Client: The target is a DUF1795 domain-containing protein from an unclassified Nocardioides, possibly just one domain of it: MTTENAPTWANVTLSDLLLSLQVPDGWEAEPEEYAVTLRGPSDEDYTPTVTLQEGEPEEPGHDWWLDFTEQIVGHLIDSSPGFELVGQREFRLSSLDAEVYAVTAHWESADPRVPETTQLQAWIWAGSTRMYSFSASTSVAHEERDLPVFDHMLDSVRLLPARP

The starting nanobody is: EVQLVESGGGLVQAGESLRLSCAASGSNLNPFFMGWYRQPPGKQREGVAAIIFDKFPRYAESVKGRFAISKANAKNTVYLQMNSLRPEDTAVYYCKVRSGSTSYWGQGTQVTVSS

The predicted pose of the binder on its target:
């Protein structure tokens, strides 16, 4: 029923992060310093979320990509009890030739009251000076509804040029 | 308990090829990162190539297009095919494997490229 239940998309510019993306109607934005959390409609006790956060620049001229990728994936695994890889992909955005690396995983809280989580975690960078994380979460029970939405949001990201 | 077995180093002429291998074994070893580092004479160890979760190879800029990393199907064995070798590729090459928060290093294998 995806075509019958496809969301209506809005183009949203997150000026403080210098990026834009498509967000479903009915989602709400909660801006913070260096981050924005987008929250979908609540379903029972659950609310799907996407957080975009500005990352720190890397030092130019180092082979940062090897160590950086190991560190960020290691942190994801270390912070995700019961981590189980579901999938991964790598692609480029048309804007500023930015690179994206994305991991989809399941993980569980030690707290049995918290449902098992599906997370799409992505990192976006244009050279070593523009970096962002994209952290999307839902429950495993809702992943068939929500993962296509998260993928569309991620694929729609455009990095805006910094002002001269 | 975890063991890394490296092989394939040696002495070659510039322009020739070598293939390194690293087999990782041990109880409950489930690596997300497998790769190669090298230490040239008198220099610090530097990254060469790695695979994340069996799939996406990453390379240092200095070896792109000449080196290829690959992993044997679910065997925790990683290979480094080194083509068009140059004297500046001379180094001790180390396998690195990371599982969870623990990193394991091989003992290293010498690669020497003469001009």
């Amino acid at each position: 029923m995806t075509t019958e239940n496809a969301p209506t998309w809005a183009n949203v510019t997150l000026s403080d992060l210098l990026l834009s993306l498509q967000v479903p109607d009915g989602w709400e934005a909660e801006p913070e310093e260096y981050a924005v959390t987008l929250r979908g409609p609540s379903d029972e006790d659950y609310t799907p979320t996407v957080t975009l956060q500005e990352g720190e620049p890397e030092e130019p001229g180092h082979d940062w990509w090897l160590d950086f990728t190991e560190q960020i994936v290691g942190h994801l695994i270390d912070s995700s009890p019961g981590f189980e890889l579901v999938g991964q992909r790598e692609f480029r955005l048309s804007s500023l030739d930015a690179e994206v690396y994305a991991v989809t995983a399941h993980w569980e809280s030690a707290d049995p009251r918290v449902p098992e989580t599906t997370q799409l975690q992505a990192w976006i960078w244009a050279g070593s000076t523009r970096m962002y994380s994209f952290s999307a979460s839902t429950s495993v029970a809702h992943e068939e509804r929500d993962l296509p939405v998260f993928d569309h949001m991620l694929d729609s990201v455009r990095l805006l040029p910094a002002r001269p | 308990e975890v063991q890394l077995v490296e092989s394939g180093g040696g002495l070659v002429q510039a322009g020739e090829s070598l293939r390194l291998s690293c087999a990782a074994s041990g109880s409950n070893l489930n690596p997300f990162f497998m790769g190669w580092y090298r230490q040239p004479p008198g220099k610090q160890r530097e990254g060469v190539a790695a695979i994340i979760f069996d799939k996406f190879p990453r390379y240092a800029e200095s070896v792109k297009g000449r080196f290829a990393i690959s992993k044997a199907n679910a065997k925790n064995t990683v290979y480094l095919q080194m083509n068009s070798l140059r004297p500046e590729d001379t180094a001790v090459y180390y396998c690195k494997v990371r599982s969870g928060s623990t990193s394991y290093w091989g003992q290293g294998t010498q690669v020497t490229v003469s001009s």

What is the site like?

Consultant: It spans a helix and neighbouring strands, with hydrophobic target residues such as L66, V73 and I77 beside acidic D67, E70, D78 and E90. Every structure and binding outcome here is computed rather than measured. Numbering is sequential along each chain, not an antibody scheme.

Client: The first trial mutates the binder with F33->L in CDR1, F53->W in CDR2 and S101->T in CDR3. What happens?

Consultant: Predicted binding is greatly reduced. F33 originally rests on target L66 and E70, F53 on a patch including V73, I77 and F83, and S101 grazes D78. The variant cannot be placed reliably, and no single mutation can be blamed.

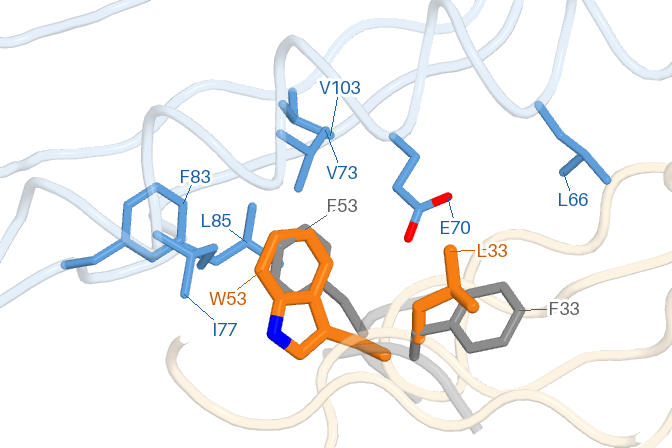
F53->W and F33->L near target L66, V73 and F83, with old side chains gray, new ones orange and target residues blue. Here and below, any dashes link polar atoms that lie close in one sampled model; some don't hold up in repeat predictions, and the text doesn't count them.

Client: What about F33->R with F53->M?

Consultant: The pair sharply reduces predicted binding, leaving no dependable pose. Both aromatic rings go, and arginine's charge may suit target L66 poorly.

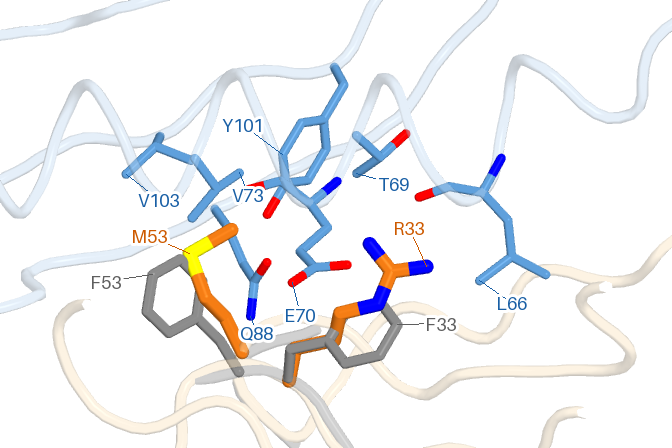
F53->M and F33->R overlaid on the earlier pose, near target L66, E70 and V73.

Client: And I52->N alone, in CDR2?

Consultant: Predicted binding is much reduced. Isoleucine lies against target T69 and V73, a surface that polar asparagine probably fits badly, though its placement is uncertain.

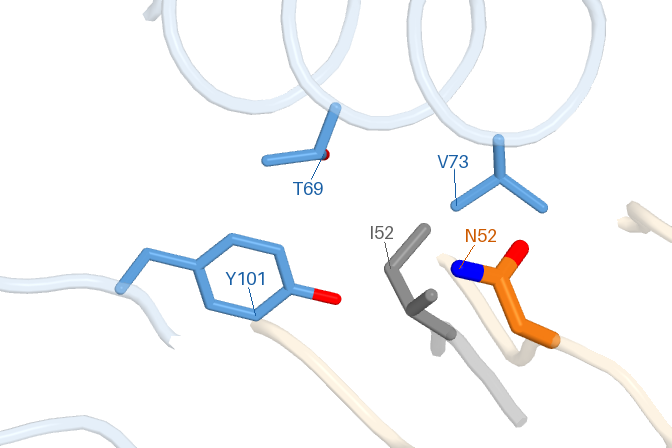
I52->N beside target T69, V73 and Y101.

Client: How do K55->H and F56->Y in CDR2 fare with R98->Y in CDR3?

Consultant: They reduce predicted binding severely, with no reliable pose. K55 originally brushes target Q88, and F56 meets Q88, R89 and Y101. Tyrosine cannot keep R98's salt bridges to target E70 and D78, one possible cause.

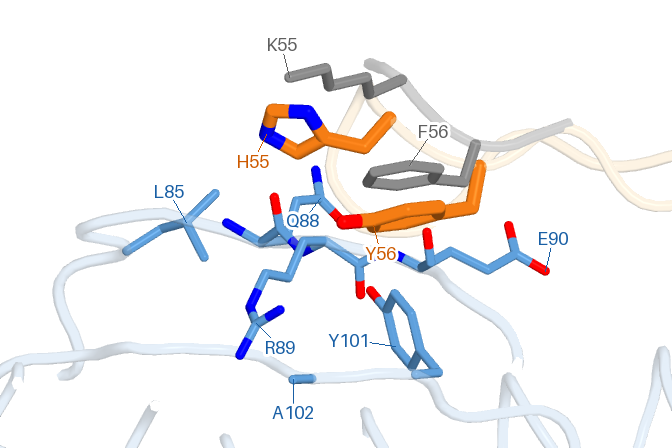
F56->Y and K55->H overlaid on the earlier pose, near target Q88, R89 and Y101.

Client: What does F32->W do in CDR1?

Consultant: Predicted binding is improved, making this the running best. The larger ring keeps target V73, G74 and I77, perhaps covering them better, but leaves E70. Binder Y37 gains a hydrogen bond to target E70, while binder A60 and E61 reach target D63.

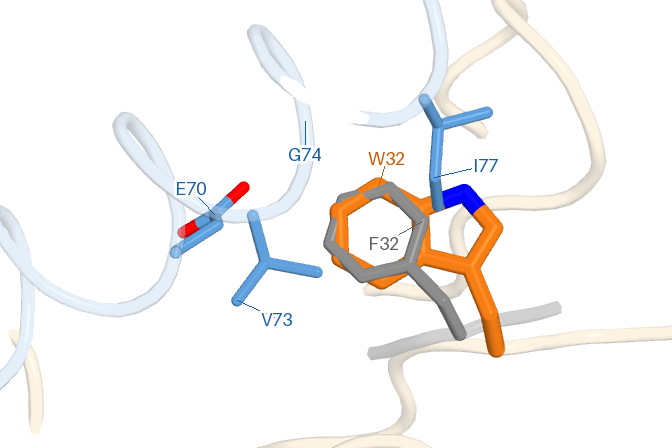
F32->W against target E70, V73, G74 and I77.

Client: Suppose we add F33->E and, in CDR2, R58->L?

Consultant: Predicted binding is heavily reduced, and the pose is unresolved. Glutamate would bring a like charge to target E70, which F33 touches, and leucine forfeits R58's salt bridge to target E90.

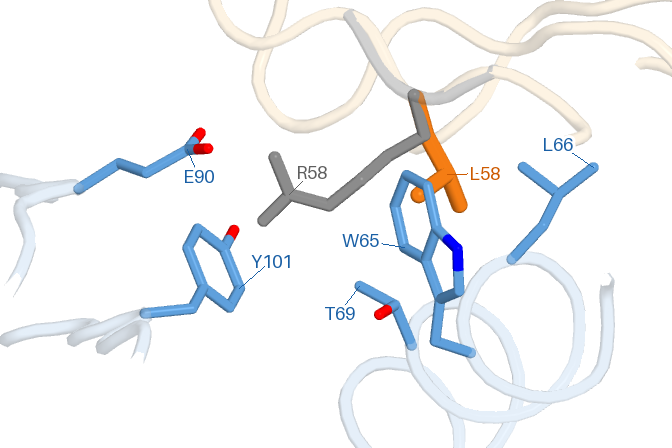
R58->L overlaid on the earlier pose, near target W65, L66 and E90.

Client: What of I52->Y, R58->H and S101->R?

Consultant: Together they greatly reduce predicted binding. Tyrosine may crowd target T69 and V73, while R58's salt bridge and S101's hydrogen bond to target D78 are at risk. Without a trustworthy pose, these remain guesses.

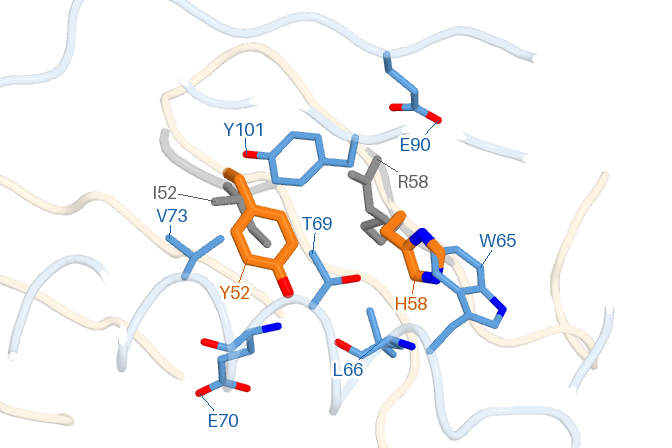
R58->H and I52->Y overlaid on the earlier pose, near target T69, V73 and E90.

Client: And R58->L by itself?

Consultant: Predicted binding is sharply reduced, with no convincing placement. Arginine lies along target W65, L66 and Y101 and pairs with E90, so its charge may help anchor this pose.

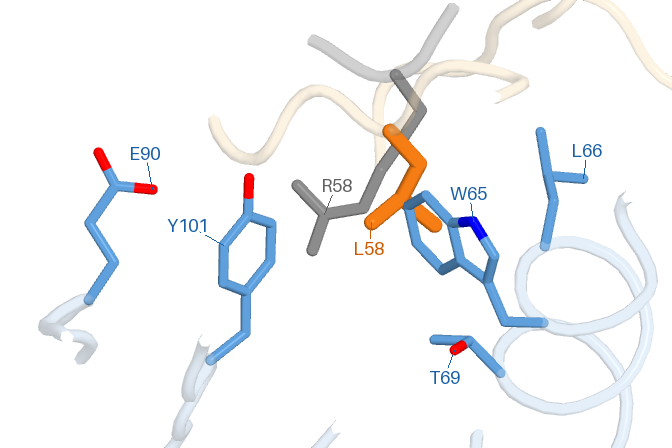
R58->L among target W65, L66, E90 and Y101.

Client: How does F53->L fare?

Consultant: It reduces predicted binding. Phenylalanine spans target V73, I77, F83, L85, Q88 and V103, whereas the smaller leucine keeps only L85. The binder shifts, and its F56 leaves target R89 and E90.

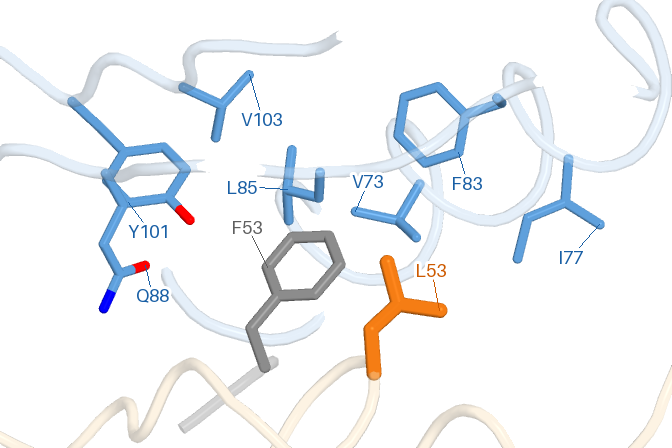
F53->L near target V73, F83, L85 and V103.

Client: What about K55->E with P57->S, both in CDR2?

Consultant: Predicted binding is improved, and both mutations are kept. Like lysine, E55 leans on target Q88, but it adds a hydrogen bond. Binder I52 also bonds to Q88 through its backbone, while losing target V73. S57, like proline, makes no lasting contact, though it could affect the backbone, so neither mutation gets sole credit.

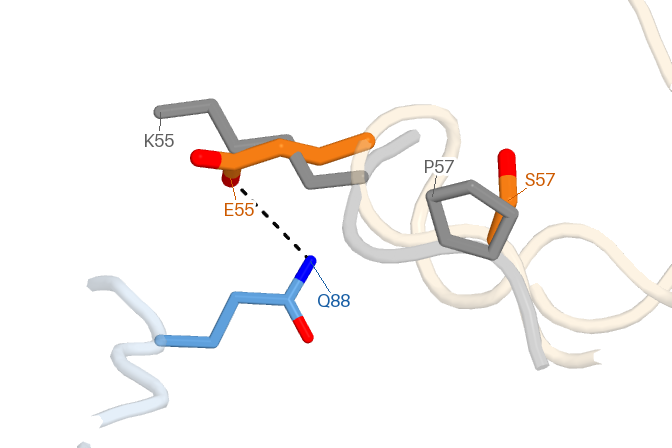
K55->E and P57->S with target Q88.

Client: What if we revert with W32->F?

Consultant: Predicted binding is reduced. Phenylalanine retains target V73, G74 and I77 but not E70, which tryptophan reaches in this design. Hydrogen bonds from binder Y37 and E55 disappear, although other contacts form, suggesting that tryptophan helps seat the wider interface.

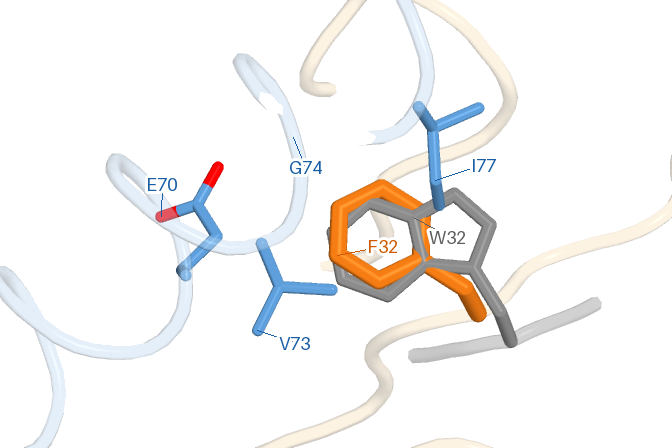
W32->F beside target E70, V73, G74 and I77.

Client: And R58->F?

Consultant: That reduces predicted binding substantially. The ring keeps target W65 and L66 and adds T69 and Y101. This apparently cannot offset losing the salt bridge to target E90 and binder I52's backbone bond to Q88.

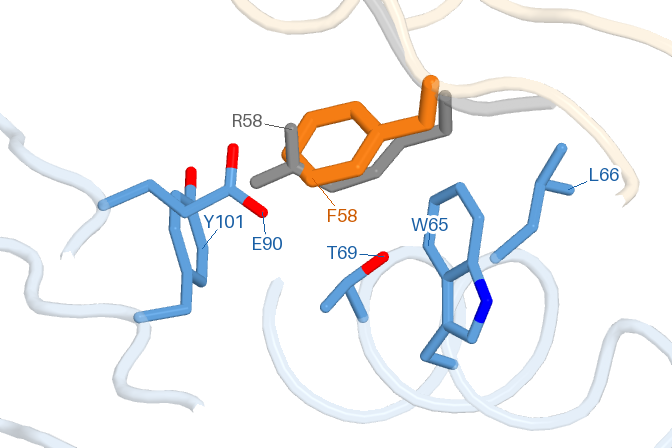
R58->F among target W65, T69, E90 and Y101.

Client: How about F53->L, E55->Y and F56->R?

Consultant: Predicted binding is reduced. L53 keeps most of its patch but loses target I77, and Y55 trades a hydrogen bond for packing along target Q88 to E90. R56 forms a salt bridge with target E90 but gives up Q88, R89 and Y101, possibly a poor exchange.

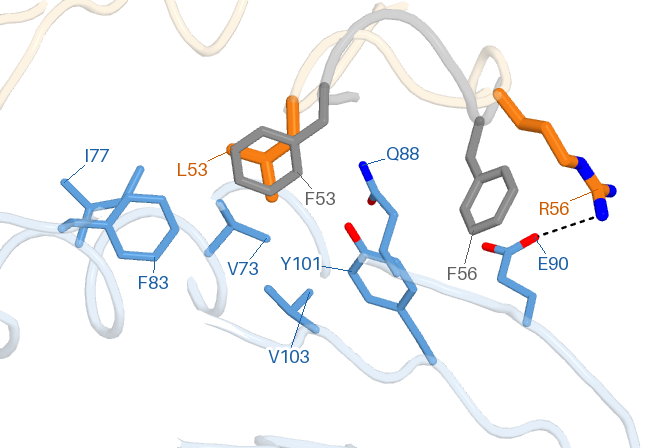
F53->L and F56->R near target I77, Q88, E90 and Y101.

Client: What happens with F53->L and R58->L together?

Consultant: Predicted binding is greatly reduced, and no credible pose emerges. Losing both F53's broad packing and R58's salt bridge may leave this arrangement unsupported.

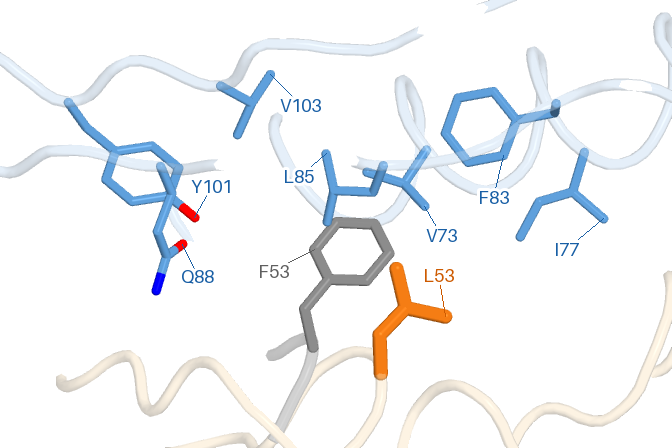
F53->L near target V73, I77 and F83.

Client: And F53->L and R58->L with G100->V in CDR3?

Consultant: This trial improves predicted binding, and all three join the running best. The binder shifts: L53 covers just target V73 and V103, while L58 meets W65, T69 and Y101 without the salt bridge. Binder F33 and Y37 gain target L66, and binder Q44 hydrogen-bonds to target E59. Only G100->V separates this from the previous trial, so it makes the difference in this combination. Yet valine merely grazes target I77 and D78, as glycine grazes I77, so its contacts do not explain why.

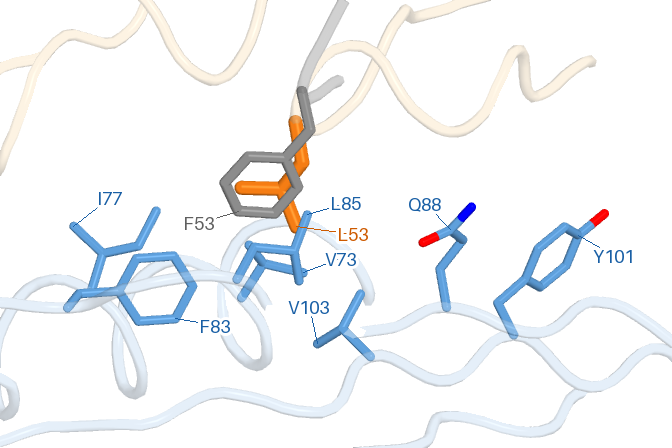
F53->L near target V73, L85 and V103.

Client: From there, what do W32->F and F33->W do?

Consultant: They reduce predicted binding severely, leaving the placement uncertain. Both original rings lie on the target helix, between L66 and I77, and exchanging their sizes probably spoils the fit.

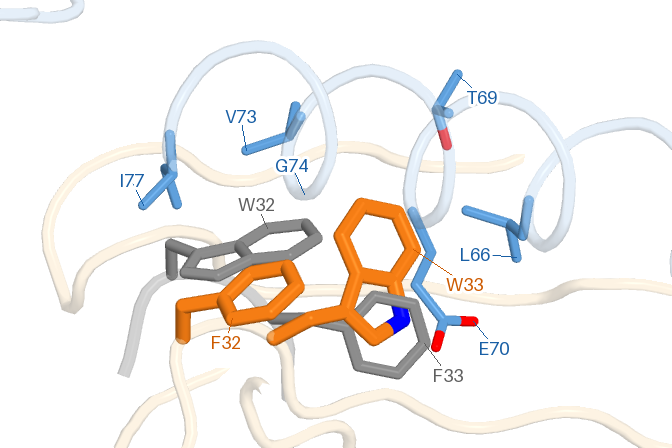
W32->F and F33->W along target L66, E70, V73 and I77.

Client: And F33->W alone?

Consultant: Predicted binding is again much reduced. Tryptophan still touches target L66 and E70, but binder Y37 loses its hydrogen bond to target D67, and binder A50 leaves target L66. The extra bulk may displace these neighbours.

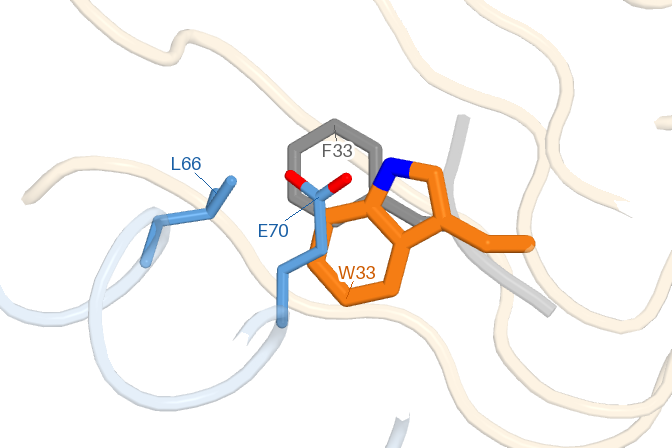
F33->W against target L66 and E70.

Client: What about F56->K, L58->I and Y59->G in CDR2?

Consultant: Predicted binding is strongly reduced, with no dependable pose. F56 normally covers target Q88, E90, Y101, V103 and W123, which lysine probably cannot match. Altering L58 and Y59, beside target W65, may also contribute.

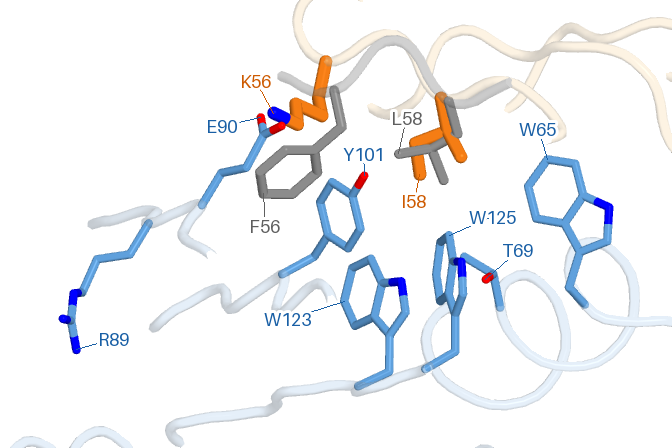
F56->K and L58->I overlaid on the earlier pose, near target W65, Y101 and W123.

Client: Which design is best overall?

Consultant: The one carrying F32->W, F53->L, K55->E, P57->S, R58->L and G100->V, with a confidently modelled interface and greatly improved predicted binding over the start: EVQLVESGGGLVQAGESLRLSCAASGSNLNPWFMGWYRQPPGKQREGVAAIILDEFSLYAESVKGRFAISKANAKNTVYLQMNSLRPEDTAVYYCKVRSVSTSYWGQGTQVTVSS

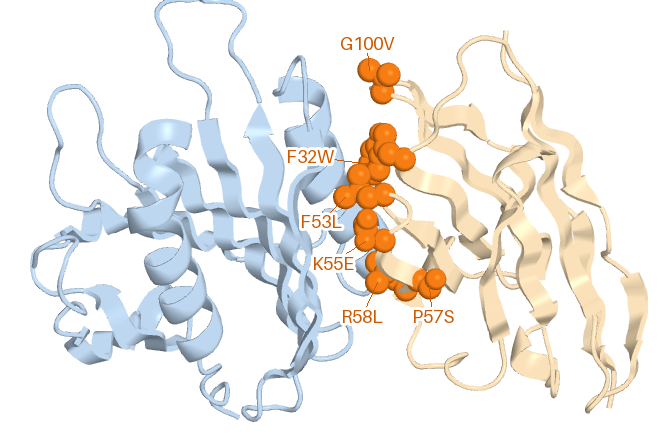
The final complex, with the target pale blue, the binder pale orange and side chains that differ from the start as orange spheres.

Client: So what does this target want from a binder?

Consultant: The predictions favor hydrophobic cover of the target helix by binder W32, F33 and I52, with F56 over the strands. Around that core, binder K96 and R98 supply positive charge to target E70, R98 also pairs with D78, and binder Y37 hydrogen-bonds to target D67 and E70. Binder E55, beside target Q88, is favored together with S57.

At binder positions 53 and 58, context matters: phenylalanine and arginine are preferred, except when two leucines come with V100. The predictions argue against making either leucine mutation alone, shrinking W32 to phenylalanine, enlarging F33 to tryptophan or putting polar asparagine at position 52.